Student: How does a small binder grip a patch where greasy and aromatic side chains lie beside exposed backbone and polar groups? The target is a LysR substrate-binding domain-containing protein from Lactococcus piscium.

Target sequence: MSDMAETRKTIDAYYLASPLIDDVQCAYFFVNRDETCPFRQQTLAEFAKDKVVIELDSFENIITCIEAGQGIALLPGYLTETKKLQKWEETSRPITYYSYE

The starting binder, a 77-residue minibinder: MRLRFKGGKEVNVDEVAKEVAERTGNPKLAERVEELFEEAKNKKPKEAIAYVAQEIARDDGVNLATILTILREAANQ

Predicted complex (target, then binder):
């Protein structure tokens, strides 16, 4: 059985929203239910006191909600290339995660 | 019935429940919506809508984006 190694990786994340969003002050913020998710941790640290946060069990469901104009989520920036999403703010958040290679 | 939420805003929960049942095609959701809004009456309206939407999507098989849209539209009527 081969060894498994964790590799620390960092990705530039952005708060993304649909171009269709009308009213950012009425927007929801979306996070994964997984308490170990670093996107969740960053989002809660920045917005949990001031904004309504909705928890979902998958990133695909989060993406669907924000593409529909329901709100904002912290996601990898490369999603703007493949999804109907745009950066809500220009400032990235470096997000560290671990993967097996 | 009408419920008063934190901040004093009233929502006609009967009409919201009716809209959810009609637009999802699931008449059982009307009672569920009323129950969930009653549980959320100490929340602000936006928080209550988020709570109800999350519970219905989790337990009753309705897509969250869909139920959020219905609830937000119905509560503003």

Tutor: It has to cover the nonpolar surface while leaving the polar groups with partners. The target offers Tyr28, Phe30 and Ile54 on strands, Cys65 on a helix, and Cys26, Val52 and Gln70 in loops. The binder meets them with its third and fourth helices. All structures and binding effects here are computed predictions, not experimental findings.

Student: We compare each candidate with the parent, the best design so far. Would E47L+L64E+A65N strengthen binding?

Tutor: No, it is predicted to weaken. In the parent, binder Glu47 rests on target Val52, and binder Leu64 and Ala65 cover target Cys65. The candidate has no reliable pose. Polar groups may suit that nonpolar spot poorly, but the three mutations cannot be separated.

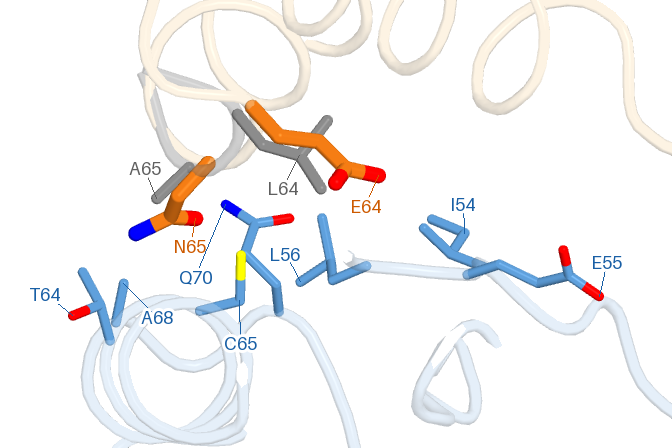
L64E and A65N, laid onto the parent's pose near target Leu56 and Cys65, with old side chains gray, new ones orange and target residues blue. Here and below, any dashes link polar atoms that lie close in one sampled model; the text counts only contacts that most of the models share.

Student: How would you rate L64H?

Tutor: Most likely harmful. The leucine lies against target Leu56 and Cys65, while histidine leaves the pose uncertain. A rigid, polar ring is probably a poor match for those neighbors.

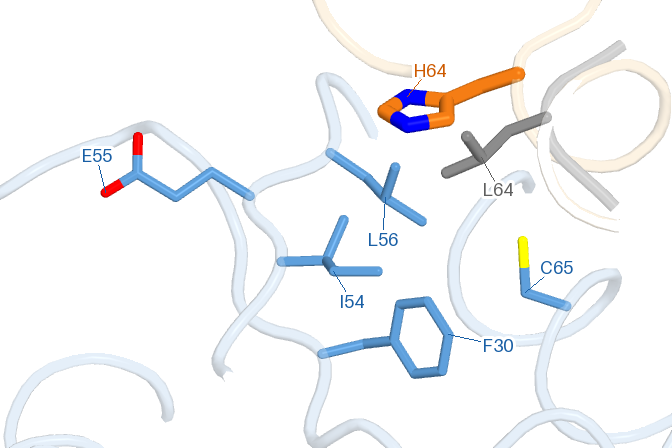
L64H beside target Ile54, Leu56 and Cys65.

Student: Does R72H push affinity up or down?

Tutor: Neither, by the prediction. Binder Arg72 lies on target Tyr28 and hydrogen-bonds to Gln70 and the Cys26 backbone. Histidine gives no dependable pose, so the contacts don't explain the tie. The parent stays.

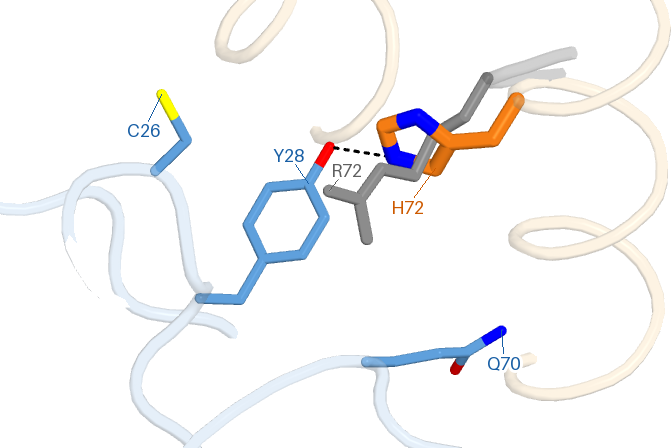
R72H beside target Cys26, Tyr28 and Gln70.

Student: Does K46E hurt binding?

Tutor: No, predicted binding is essentially unchanged. Binder Lys46 hydrogen-bonds to the backbone of target Gln25, Cys26 and Ala27, and touches Cys26, Tyr28 and Val52. Glutamate cannot be placed with confidence, but the tie suggests that the positive charge adds little overall.

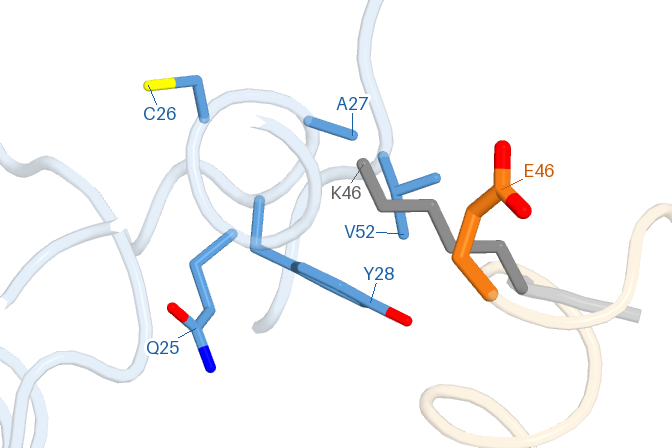
K46E beside target Gln25, Cys26, Ala27, Tyr28 and Val52.

Student: Does K46F leave affinity intact?

Tutor: Predicted affinity actually rises greatly. Phenylalanine gives up the lysine's side-chain hydrogen bonds, keeps the backbone bond to target Tyr28, and nestles against Cys26, Ala27, Tyr28 and Val52. A ring can plausibly cover this patch without the cost of pulling a charge from water. This becomes the parent.

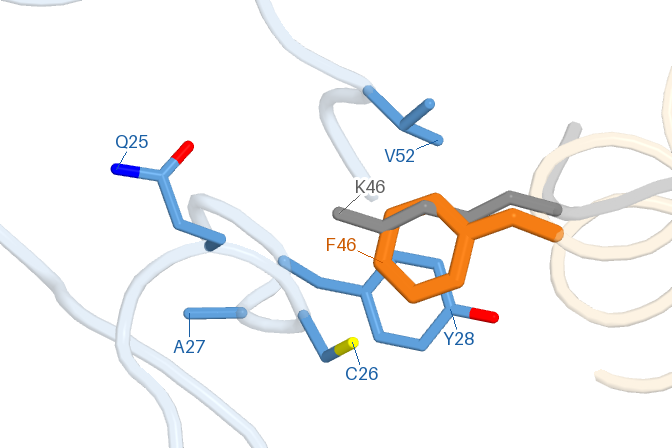
K46F beside target Cys26, Ala27, Tyr28 and Val52.

Student: Should I49V+L64N+L68M go into affinity maturation?

Tutor: No, it seems to undermine modelled binding severely, and no clear pose emerges. Binder Ile49 only grazes target Tyr28, but binder Leu68 sits among target Tyr28, Phe30, Ile54 and Gln70. Disturbing it while making binder position 64 polar may spoil the nonpolar center.

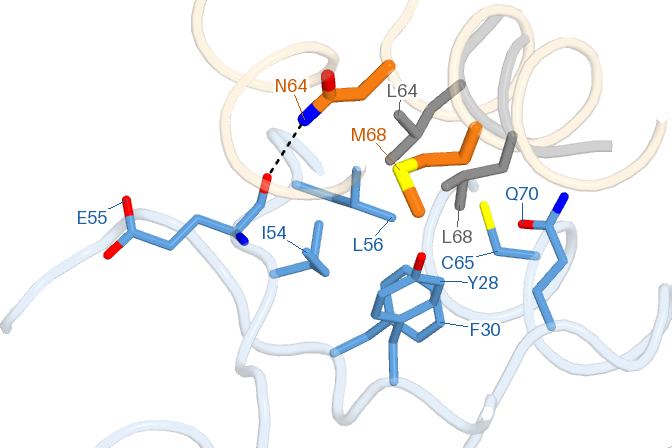
L68M and L64N near target Tyr28, Phe30, Ile54, Leu56 and Cys65.

Student: Would the binder hold more tightly with L3I+A57Q+L64M?

Tutor: Yes, it is predicted to. Binder Met64 keeps the leucine's contacts with target Leu56 and Cys65 and also reaches Ile54, as a longer, flexible chain can. Binder Gln57 hydrogen-bonds to target Arg33, where alanine had no steady contact. Binder position 3 stays clear of the target. Either new contact could matter, and all three mutations carry forward.

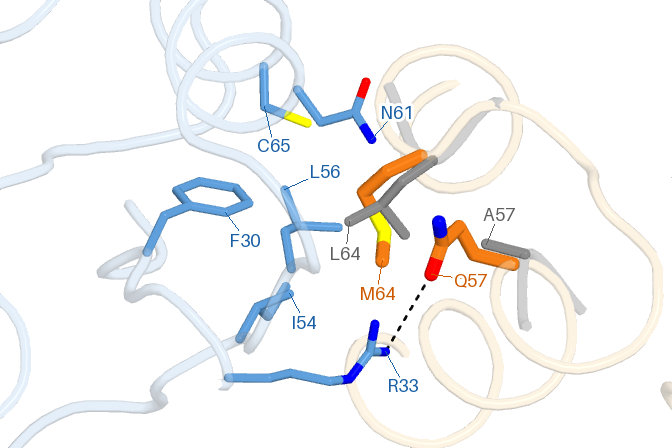
L64M and A57Q near target Arg33, Ile54, Leu56 and Cys65.

Student: What is your rating of F46M+A50L+Q54I+A65L?

Tutor: Very harmful, the prediction says, with no settled pose. The binder loses its Phe46 ring and the Gln54 side chain that hydrogen-bonds to the target's Glu55 backbone. It also enlarges Ala50, which faces target Tyr28 and Ile54, and Ala65, which faces target Cys65. Crowding is one possible cause.

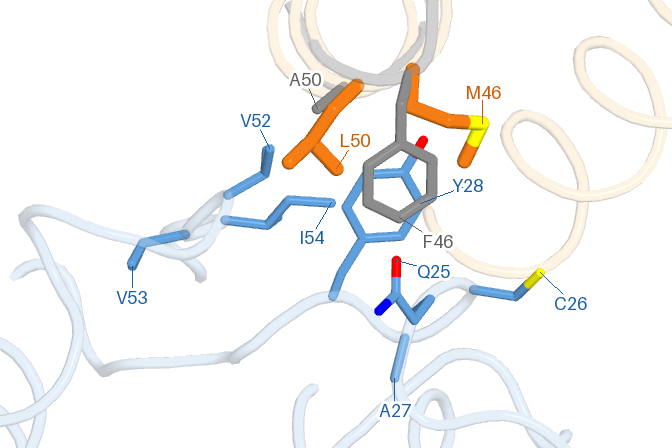
F46M and A50L, laid onto the parent's pose near target Cys26, Tyr28, Val52 and Ile54.

Student: Which way does N26R+K44S+P45L+Q54T move affinity?

Tutor: Up, as modelled, and this is the new parent. Binder positions 26, 44 and 45 make no lasting target contact before or after. Binder Thr54 loses the glutamine's bond to the target's Glu55 backbone and only brushes target Arg33 and Ile54. The contacts don't explain the gain.

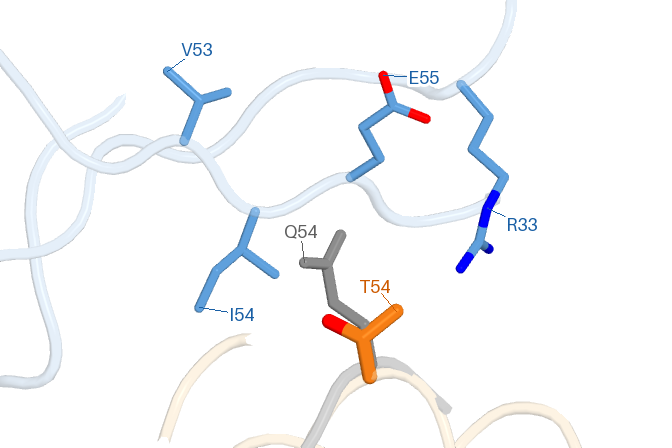
Q54T beside target Arg33, Ile54 and Glu55.

Student: Does Q57H harm binding?

Tutor: No, computed binding hardly moves. In this parent, binder Gln57 only skims target Arg33 and Leu56. Histidine settles against Leu56 without a clear benefit, so glutamine stays.

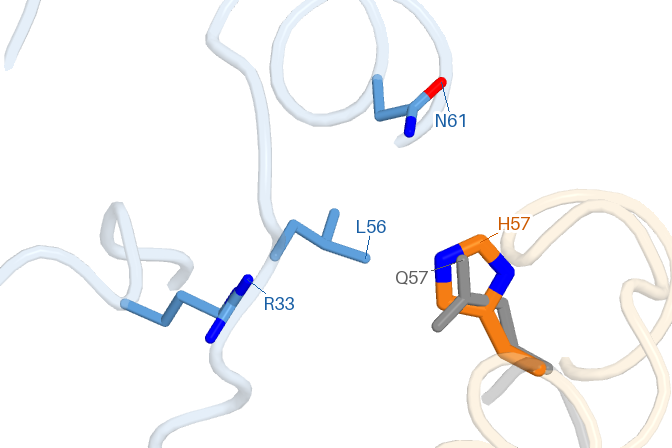
Q57H beside target Arg33, Leu56 and Asn61.

Student: Is affinity preserved with F46E+V62I+M64L?

Tutor: No, predicted affinity drops sharply. Binder Glu46 still holds target Tyr28 but loses Cys26, Ala27 and Val52, and binder Leu64 no longer reaches target Ile54. Binder position 62 has no steady contact either way. Elsewhere, binder Arg72 loses its bond to target Cys26. It now leans on target Gln70, and binder Glu47 on target Val52, but these apparently cannot replace the lost nonpolar cover.

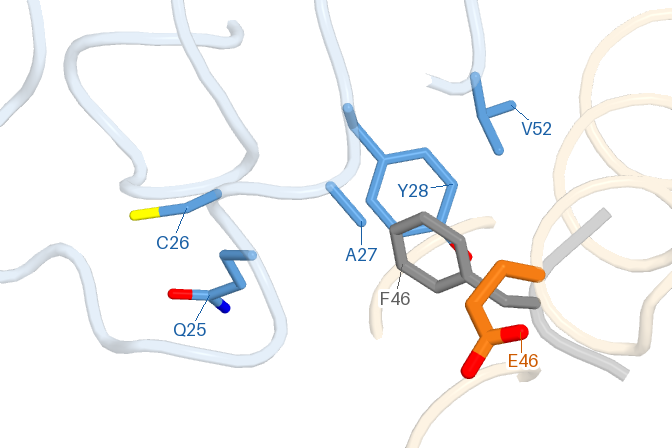
F46E beside target Cys26, Ala27, Tyr28 and Val52.

Student: Does K28E+Q57S+R72K belong in a maturation round?

Tutor: No, it appears to weaken predicted binding. Binder Lys72 keeps target Tyr28 and Gln70 but misses the Cys26 backbone, perhaps because arginine's broader tip bridges more easily. Binder Ser57 loses the glutamine's faint contacts, and binder position 28 stays off the interface. No single cause is isolated.

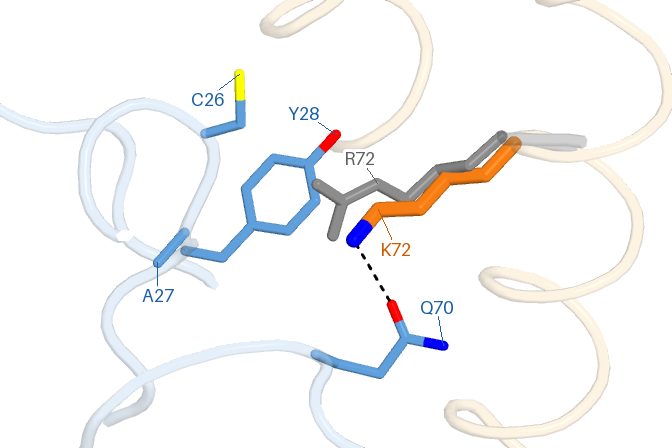
R72K beside target Cys26, Tyr28 and Gln70.

Student: Would F46Y+I49L+M64I+R72Y make binding stronger?

Tutor: No, it is expected to become much weaker, and the pose is unresolved. Three of the binder's main contacts change together. Position 46 gains a hydroxyl, 64 becomes branched and shorter, and 72 loses arginine's hydrogen-bonding tip. Any could be responsible.

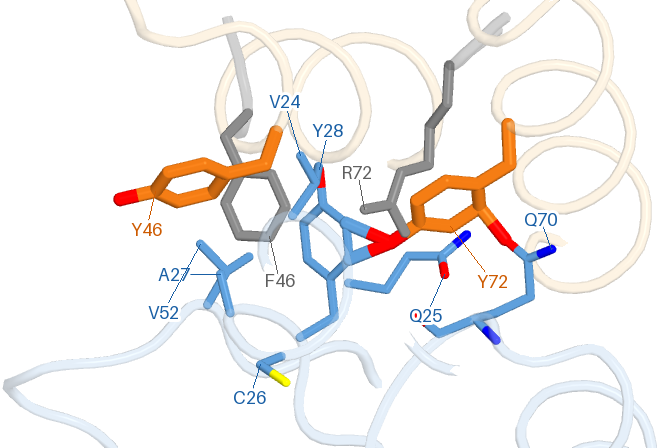
F46Y and R72Y near target Cys26, Tyr28, Val52 and Gln70.

Student: How do you rate K28E alone?

Tutor: Most likely neutral, and it is not kept. Neither residue at binder position 28 steadily touches the target. That points to Q57S, R72K or both for the earlier predicted loss.

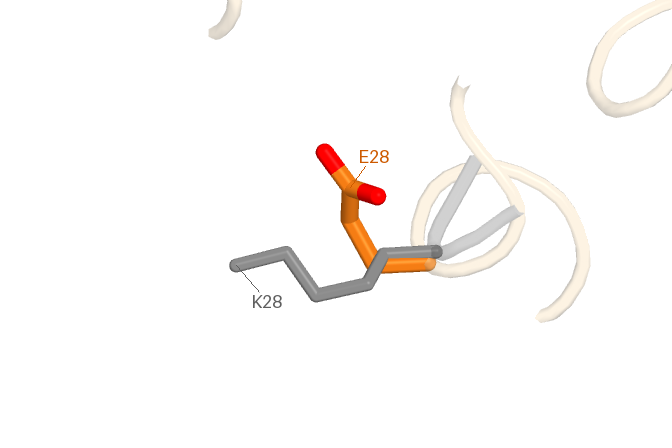
K28E, with no target residue close enough to be drawn.

Student: Does N63T+L68F+T69V raise or lower affinity?

Tutor: It lowers predicted affinity a great deal, leaving no trustworthy pose. Binder Asn63 has only a glancing contact with target Thr64. But valine cannot make binder Thr69's hydrogen bond to target Gln70, and phenylalanine may be too bulky for binder Leu68's place.

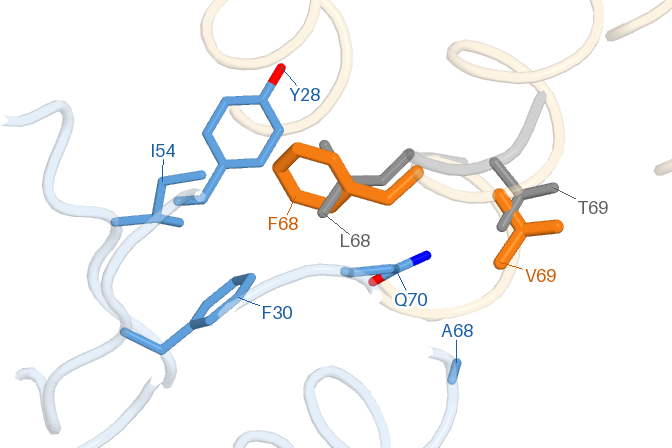
L68F and T69V near target Tyr28, Phe30, Ile54 and Gln70.

Student: Does L68Y hurt?

Tutor: Yes, it hurts modelled binding badly, and here one mutation is responsible. Leucine fits among target Tyr28, Phe30, Ile54 and Gln70, whereas tyrosine yields no convincing pose. I infer that this hollow is particular about shape, and that aromatic neighbors do not guarantee room for another ring.

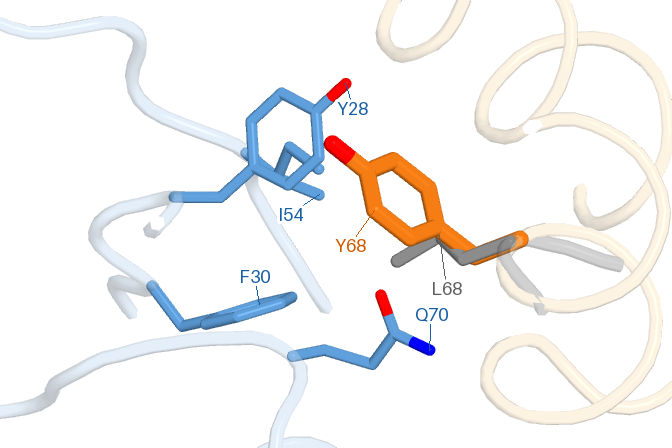
L68Y, laid onto the parent's pose among target Tyr28, Phe30, Ile54 and Gln70.

Student: Does affinity stay intact with E47H+I49L+A50L?

Tutor: No, computed affinity falls steeply and the pose becomes uncertain. Binder Glu47 and Ile49 make only light contact, with target Val52 and Tyr28 respectively. Binder Ala50 sits right against target Tyr28 and Ile54, so a leucine there is my suspect, though it never appears alone.

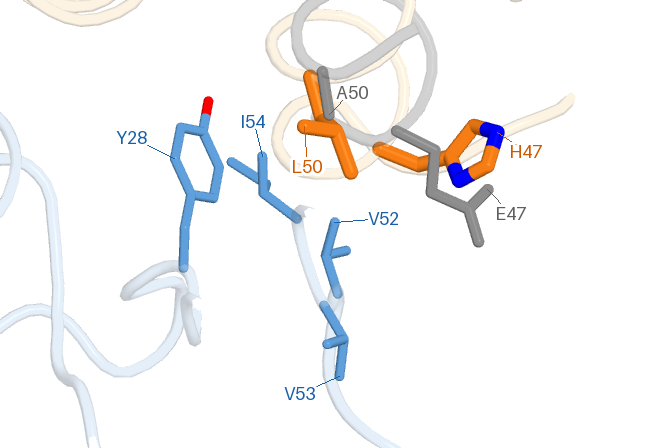
A50L and E47H near target Tyr28, Val52 and Ile54.

Student: Should F46N go forward for maturation?

Tutor: No, it seems to reduce predicted binding. Asparagine keeps the backbone bond and the contact with target Tyr28, and even adds a hydrogen bond to it. But it leaves target Cys26, Ala27 and Val52, so broad cover looks more valuable than an extra polar bond.

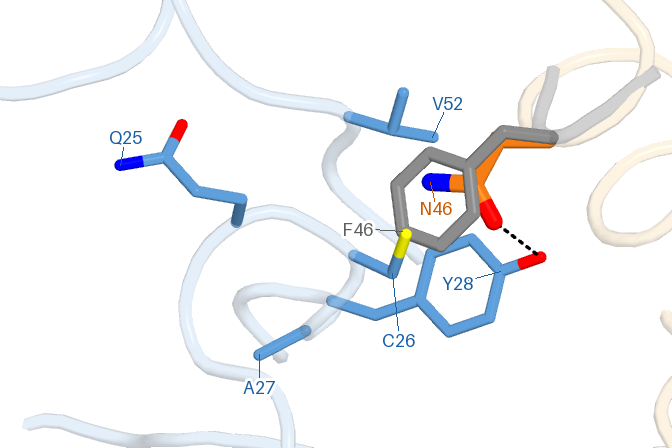
F46N beside target Cys26, Ala27, Tyr28 and Val52.

Student: Would A50G+L68W+T69A tighten binding?

Tutor: No, the prediction is far weaker binding, without a well-defined pose. In the binder, glycine removes the methyl facing target Tyr28 and Ile54 and may loosen the helix. Tryptophan may overfill the leucine's hollow, and alanine cannot hydrogen-bond to target Gln70. Their shares are unknown.

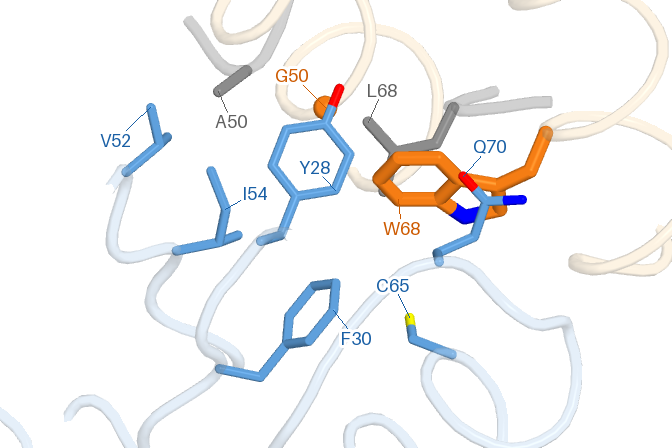
L68W and A50G near target Tyr28, Phe30, Ile54 and Gln70.

Student: Which design is best overall?

Tutor: The one carrying L3I+N26R+K44S+P45L+K46F+Q54T+A57Q+L64M. It is predicted to bind far better than the start, with a confidently modelled interface.

Final sequence: MRIRFKGGKEVNVDEVAKEVAERTGRPKLAERVEELFEEAKNKSLFEAIAYVATEIQRDDGVNMATILTILREAANQ

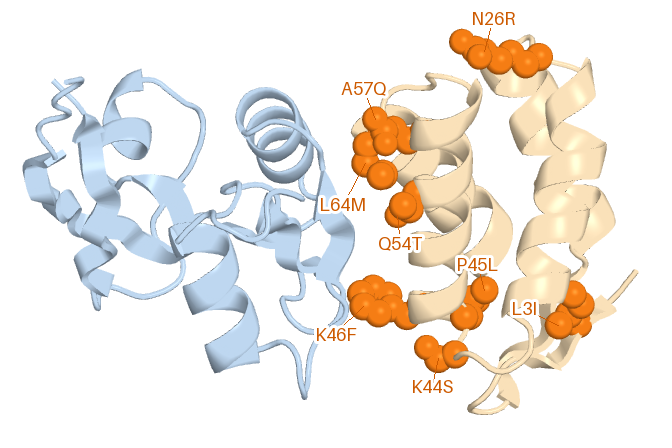
The whole final complex, with the target pale blue, the binder pale orange and side chains that differ from the start as orange spheres.

Student: So what does this target want from a binder?

Tutor: The predictions favor a well-fitted nonpolar center. The clearest preferences are binder Phe46, covering target Cys26, Ala27, Tyr28 and Val52, and binder Leu68, among target Tyr28, Phe30, Ile54 and Gln70. Binder position 64 suits a flexible nonpolar chain such as methionine, reaching target Ile54, Leu56 and Cys65.

With less certainty, they favor small alanines at binder positions 50 and 65, and hydrogen bonds from binder Thr69 and Arg72 to target Gln70. The arginine also reaches the target's Cys26 backbone, although histidine ties with it in the starting design.

On the binder, they argue against charged or small polar residues at 46, polar residues at 64, aromatic rings at 68 and, more tentatively, added bulk at 50.